A methionine at the end of a helix, just before a short glycine-containing loop, marks this site on a transcriptional repressor from Actinomycetota. The binder is a helical miniprotein of 73 residues. All structures and effects on binding described here come from computation, not experiment.

Target: MALEQKMSEELHLLASRRLRAAGMRYSKSRKAIVEVLAMAGRPLTLDEVLAFEADNDLAQSSVYRNATELVEAGVVKRLASGNDHNRFELDDSIIGHHHHFVCLICGNIEDFEVPEYFEKEILEIEADLAKKGFLVEGHTLDLQGRCHKCS

Starting binder: QVSKETRMKNFQLLRRALRKLGRQGLPPKLMKKMFKKVMKLISSLDTKSFKKFLKKTTKKQEKLIKKLKKAKQ

Modelled complex:
Amino acid sequence: MALEQKMSEELHLLASRRLRAAGMRYSKSRKAIVEVLAMAGRPLTLDEVLAFEADNDLAQSSVYRNATELVEAGVVKRLASGNDHNRFELDDSIIGHHHHFVCLICGNIEDFEVPEYFEKEILEIEADLAKKGFLVEGHTLDLQGRCHKCS
Amino acid sequence: QVSKETRMKNFQLLRRALRKLGRQGLPPKLMKKMFKKVMKLISSLDTKSFKKFLKKTTKKQEKLIKKLKKAKQ
């Protein structure tokens, strides 16, 4: 019993610690949001989070606040989209480094990965900037275009 | 007891599998059940072993999707 729950507890223990460090509680609603984002495999709008489990008790009026506080605590990342709806996913420190394709027509965001040699080239660029006195705190690579449904 | 990097690679593999199954119509209740089952192993298996387990589990879910679609006919 204890062993079989260990990894689910690890996700929620990490989220709980980050919220506590920010002076916030890890409520049932925030736990539900974290679980939906972990299962989705792609960034979601808040409407998609609400619709993911039709029988959940997530209140539409509070989901924005809960998502915002999860972002402030560093558990969730907010992604700007070309249409008025932000998308949300778990932070890179939880799900790992990845990149996004943004459909300019429908606004959907999909994950993609680049070959490891590409990431190594980016690290070399970051190192060269560091020699010039820059403090590099990360990178993003987003591709934009039309997804398979909009092309 | 695997490295943080291995755990994150395993998590990314799980996310891709769940995205694929979701597009194929796996109901959210079954996605949640698979997620909880597979998450137990992302920190305990090397990536090779994790891929094998995930592939078997994904195949089982794909068979369930086909059964659910036939029942809806």

The binder's first helix sets Phe11 against target Ala38, Leu90, Ile94 and Ile95, and extends arginines toward target Glu110, Asp111 and Glu113. Its second helix crosses target Met39 and Phe52. Each step makes one or two replacements in the parent, the best design so far.

## Step 1

Arg15Ala + Phe35Met is predicted to impair binding. In the parent, Arg15 of the first helix lies against target Gly41 and Ile95 and forms a salt bridge with Asp111, while Phe35 of the second covers target Ala38 and Met39. The variant cannot be placed reliably. Losing either the long charged side chain or the rigid ring could be responsible.

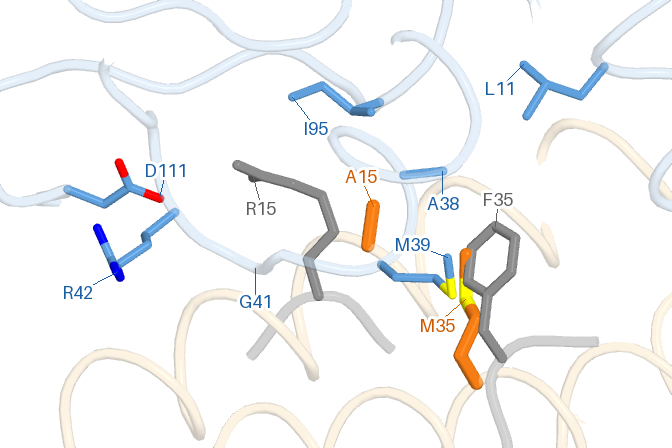
Arg15Ala + Phe35Met near target Ala38, Met39, Ile95 and Asp111, with old side chains gray, new ones orange and target residues blue. The close-ups each come from a single predicted structure, whose polar contacts are dashed; the text counts only contacts that most of the models share.

## Step 2

With Arg16Asp + Lys40Gln, predicted affinity falls. Binder Arg16 pairs with target Glu113, and Lys40, in the second helix, rests on target Glu4. No dependable pose emerges for the variant, but an aspartate facing Glu113 could turn attraction into repulsion, and both replacements remove positive charge near acidic partners.

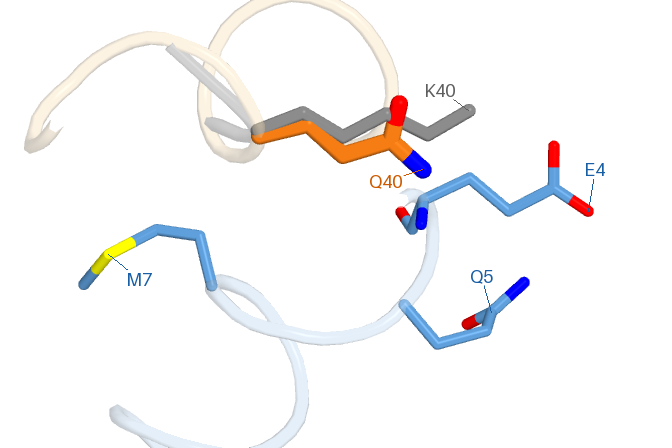
Lys40Gln, laid onto the parent's pose, near target Glu4, Gln5 and Met7.

## Step 3

Lys4Ser + Lys40Leu is predicted to be advantageous. Early in the first helix, Lys4 only grazes target Ser93, and serine finds no steady partner. Leu40 keeps the contact with target Glu4 and adds Met7, a natural match for a nonpolar side chain. Binder Arg19 also gains a salt bridge to target Glu110, though it nears the like-charged Arg42. The added packing may explain the gain, but the replacements are not separated. Both carry forward.

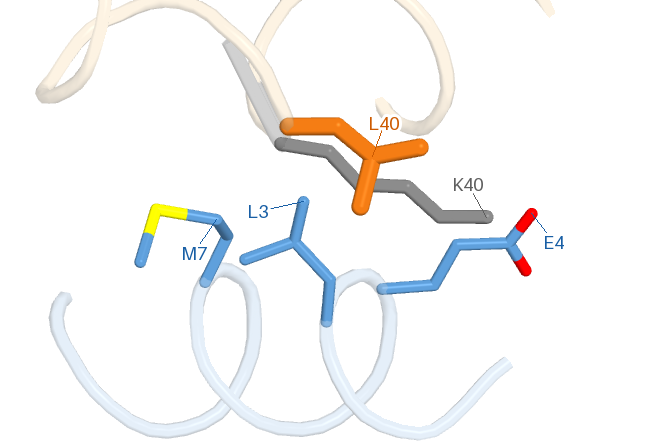
Lys40Leu beside target Leu3, Glu4 and Met7.

## Step 4

Arg19Leu + Met39Gln is predicted to be tolerated, with little net change. Leucine preserves the first helix's packing on target Gly41 and Arg42, shedding both the Glu110 salt bridge and the repulsion from Arg42, effects that may cancel. Binder Arg23 now approaches that arginine instead. Binder position 39, in the second helix, touches the target only lightly with either side chain. The parent stays.

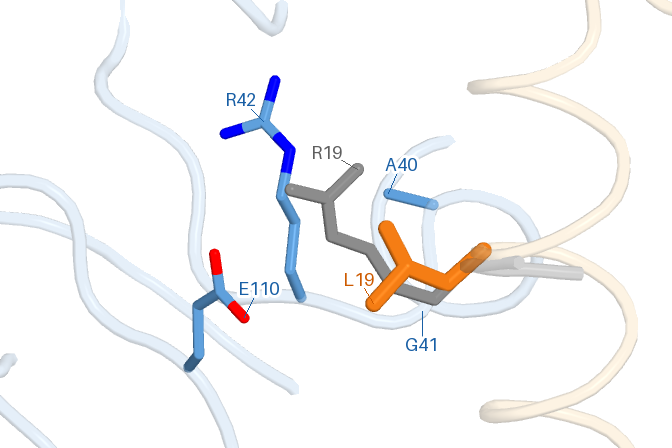
Arg19Leu near target Gly41, Arg42 and Glu110.

## Step 5

Gln12Val + Leu40Val is a far poorer predicted binder. From the first helix, Gln12 lies along target Ile95, Gly96 and His98 and hydrogen-bonds to the backbone of Gly96 and His97. Valine's side chain cannot make those bonds, and at position 40 it has less reach toward target Glu4 and Met7. Valine also suits helices less well. The variant has no trustworthy pose, and either change could contribute.

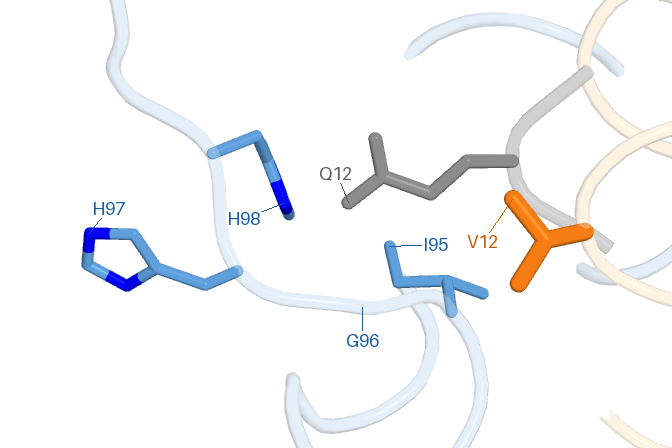
Gln12Val beside target Ile95, Gly96, His97 and His98.

## Step 6

Arg15His + Leu45Met is predicted to stabilize the complex. Position 15 gives up salt bridges to target Glu89 and Asp111, but histidine hydrogen-bonds to the backbone of Ala38 and packs on Ala38 and Ile95. A compact polar ring plausibly fits this helix end well. Position 45, in a binder loop, has no steady contact before or after.

The pose also shifts. Binder Arg7 pairs with target Glu10, binder Gln12 bonds to the backbone of target Ile94, and binder Met8 leaves target Ser93 and Gly96. The gain therefore cannot be assigned to one bond. Both replacements enter the parent.

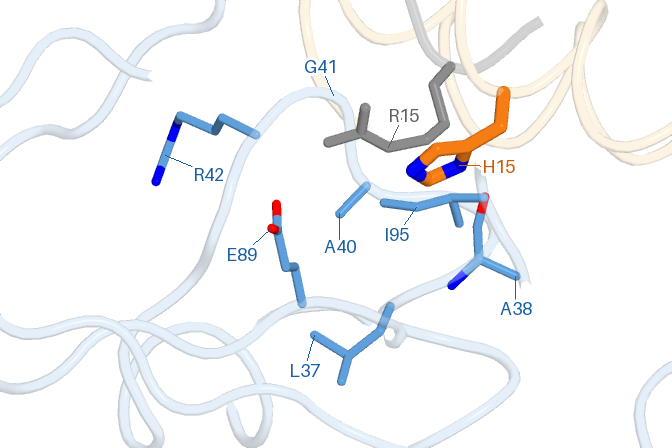
Arg15His near target Ala38, Gly41, Glu89 and Ile95.

## Step 7

Predicted affinity falls steeply with Gln12Val + Met31Lys. Valine removes the amide that now bonds to the backbone of target Ile94. Lysine brings a charge to the second helix, where Met31 skims the uncharged target residues Met39, Ala40 and Gly41. The variant's pose is uncertain, but Gln12Val is common to two large losses, which casts suspicion on it.

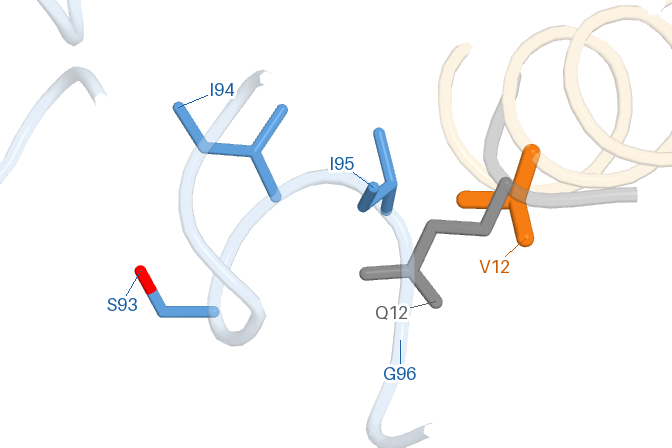
Gln12Val beside target Ile94, Ile95 and Gly96.

## Step 8

Gln1Lys + Arg19Tyr is predicted to be severely damaging. At the binder's tip, Gln1 hydrogen-bonds to target Lys6, which a lysine might repel. In this parent, Arg19 runs along target Gly41, Arg42 and Pro43 and pairs with Glu89 and Asp111, salt bridges that tyrosine cannot supply. With no reliable model of the variant, both explanations remain open.

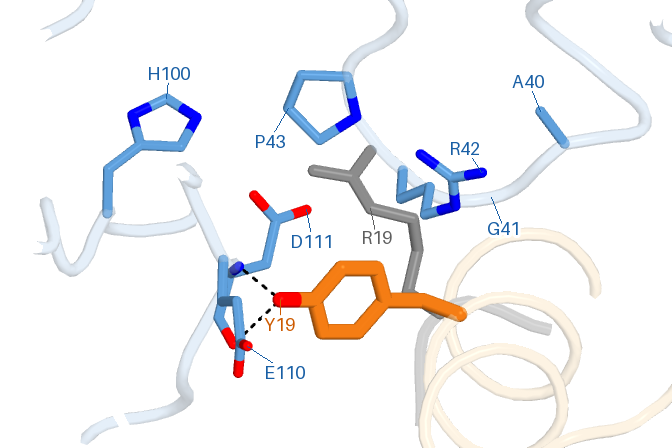
Arg19Tyr near target Gly41, Arg42, Pro43 and Asp111.

## Step 9

Gln12His is predicted to destabilize the complex greatly. Binder Gln12 packs on target Ile95 and bonds to the Ile94 backbone, and with histidine no convincing pose is found. This single replacement isolates the position. Hydrogen-bonding capacity alone seems insufficient, and the reach and flexibility of glutamine probably matter too.

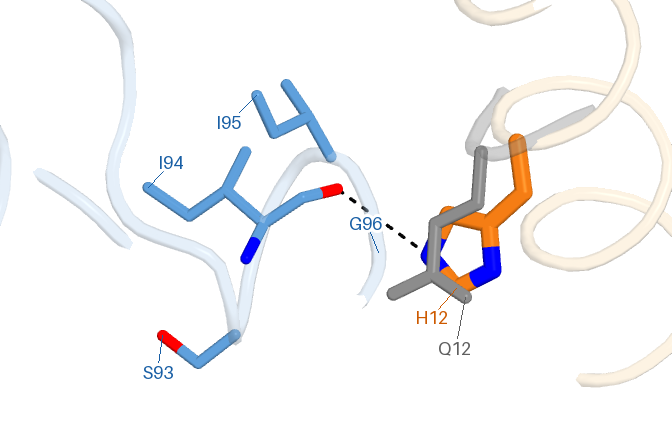
Gln12His beside target Ile94, Ile95 and Gly96.

## Step 10

Phe11Ile + Arg23Tyr makes a much poorer predicted binder. Both sit in the first helix, Phe11 against target Ala38, and Arg23 against target Glu110 and Asp111, with a backbone hydrogen bond and a salt bridge to the latter. The variant does not settle into a credible pose. Isoleucine may fill the ring's space poorly, and tyrosine lacks the charge that suits this acidic strand.

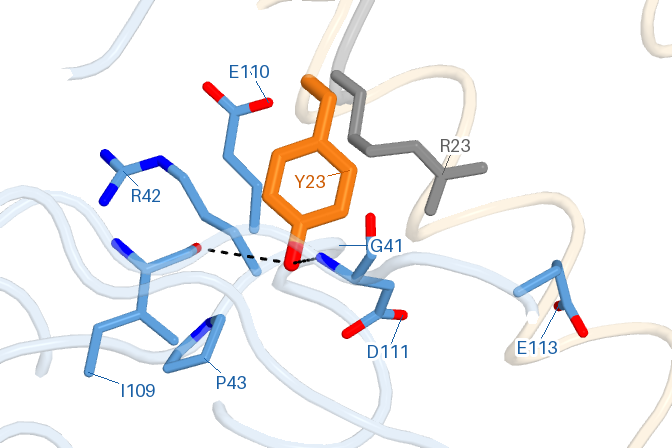
Arg23Tyr near target Glu110 and Asp111.

## Step 11

Leu18Phe + Lys32Tyr is predicted to impair binding sharply. In the first helix, phenylalanine packs on target Met39, where Leu18 makes only glancing contact. In the second, tyrosine keeps Lys32's packing on target Met39 and Glu53 but loses the salt bridge to Glu53. That loss, or crowding by two new rings around one methionine, may outweigh the added contact.

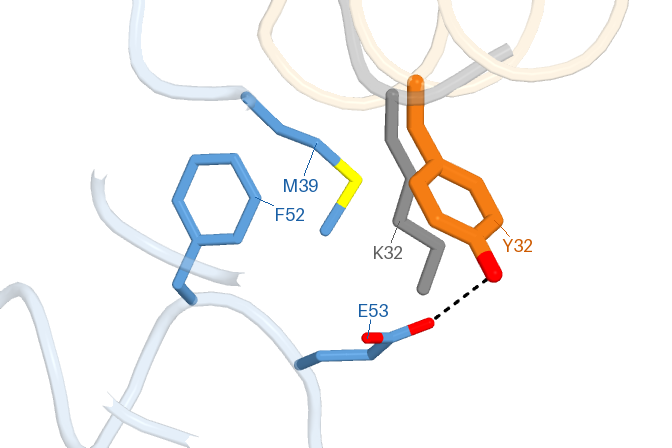
Lys32Tyr near target Met39, Phe52 and Glu53.

## Step 12

Predicted affinity rises with Ile42Gly. In the second helix, Ile42 packs on target Met7, which glycine hardly reaches. Meanwhile binder Arg7 gains contact with target Lys6 and Met7, and binder Phe11 with target Leu11, while binder Arg19 leaves target Pro43. Glycine usually weakens a helix, but removing bulk here may let the target's first helix settle closer to other binder residues. The replacement is kept.

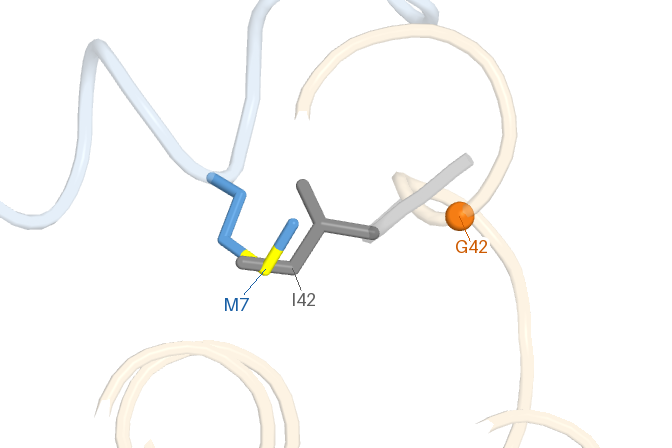
Ile42Gly beside target Met7.

## Step 13

Gln1Arg + Leu18Gln leaves predicted affinity about level. Neither residue at position 1 holds a steady contact. Gln18 exchanges leucine's packing on target Met39 for hydrogen bonds to the backbone of Ala38 and Met39 and contact with Gly41. Binder His15 loses its own bond to Ala38, and binder Phe11 loses target Ile95, so the new bonds may merely offset old contacts. The parent is unchanged.

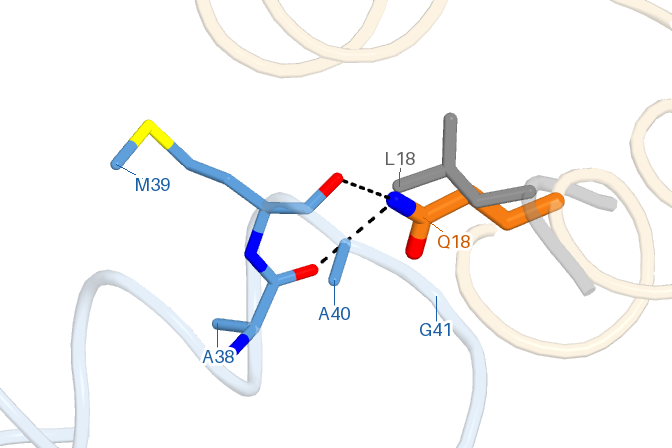
Leu18Gln beside target Ala38, Met39 and Gly41.

## Step 14

Lys32Leu is predicted to be damaging. Binder Lys32 lays its chain on target Met39 and Phe52, bonds to the Phe52 backbone and pairs with Glu53. Leucine retains only the Met39 contact, and binder Met31 loses target Gly41. As with tyrosine earlier, packing does not appear to replace a charged tip.

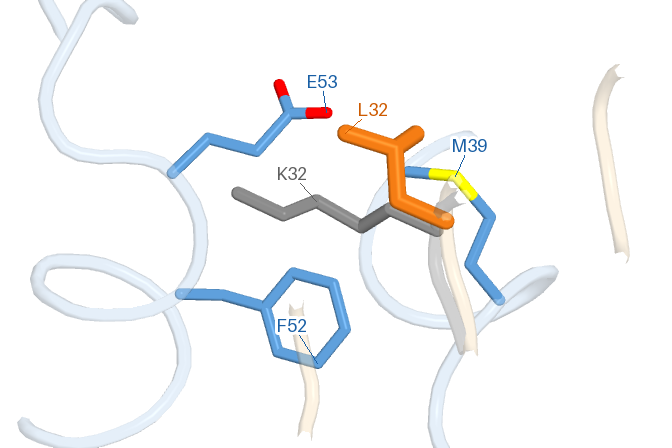
Lys32Leu near target Met39, Phe52 and Glu53.

## Step 15

Ser4Asn + Arg19Tyr is predicted to destabilize the complex substantially. Binder Ser4 now hydrogen-bonds to target Glu10, whereas asparagine only rests against it, and binder Arg7 loses its salt bridge there. Tyr19 packs broadly and bonds to the backbone of target Asp111, but forfeits the salt bridges to Glu89 and Asp111. Arg19Tyr thus accompanies a second large loss, though never tested alone. Leucine's earlier tolerance came in a different pose, with different charge partners.

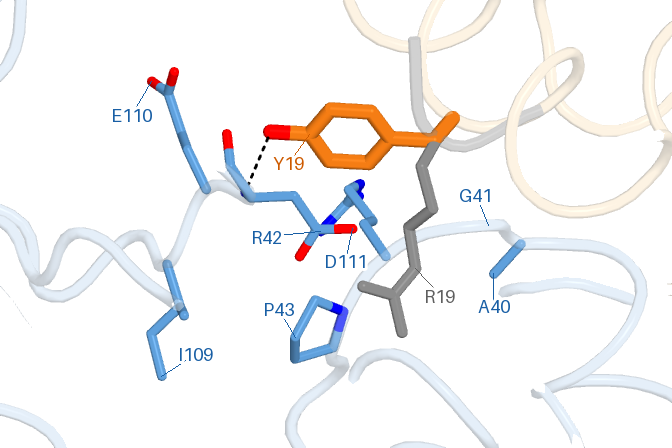
Arg19Tyr near target Gly41, Arg42, Glu110 and Asp111.

## Step 16

Arg16His is predicted to be neutral. By now binder Arg16 only brushes target His97. Histidine gains a hydrogen bond to target Glu113, while binder Arg19 loses contact with target Arg42. This position appears peripheral in the present pose, and the parent is retained.

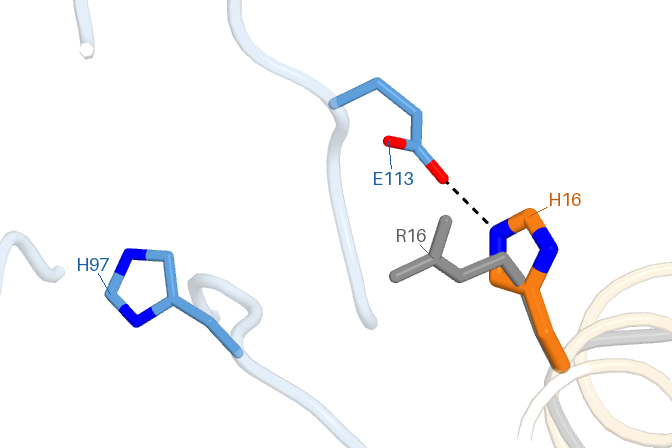
Arg16His near target His97 and Glu113.

## What the target favors

The best design comes from step 12 and carries Lys4Ser + Arg15His + Lys40Leu + Ile42Gly + Leu45Met. It is a far better predicted binder than the start, with a confidently modelled interface.

Final binder: QVSSETRMKNFQLLHRALRKLGRQGLPPKLMKKMFKKVMLLGSSMDTKSFKKFLKKTTKKQEKLIKKLKKAKQ

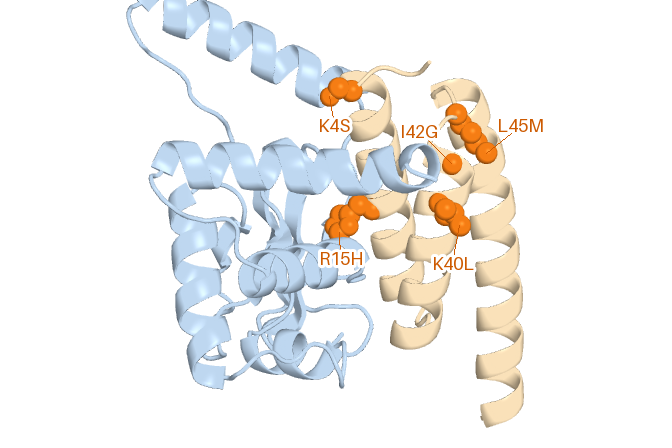
The final complex, with the target pale blue, the binder pale orange and side chains that differ from the start as orange spheres.

The predictions favor a nonpolar center, with binder Phe11 against target Met7, Leu11, Ala38, Leu90 and Ile95, and binder Phe35 over target Ala38 and Met39, although neither ring is tested alone. Beside it, they favor polar side chains that reach the target's backbone: Gln12 for Ile94 and, less directly established, His15 for Ala38.

At the rim, they favor positive charge, most clearly Lys32 for target Glu53, and probably Arg19 and Arg23 for target Glu89 and Asp111. Along the target's first helix, the favored design has Ser4 and Arg7 at target Glu10, Leu40 at target Glu4, and glycine in place of isoleucine at binder position 42. Binder positions 16 and 18 appear to allow some polar alternatives.

The predictions argue against replacing Gln12 with histidine or valine, and against exchanging the rim's salt bridges for aromatic packing, even when the new ring makes contacts of its own.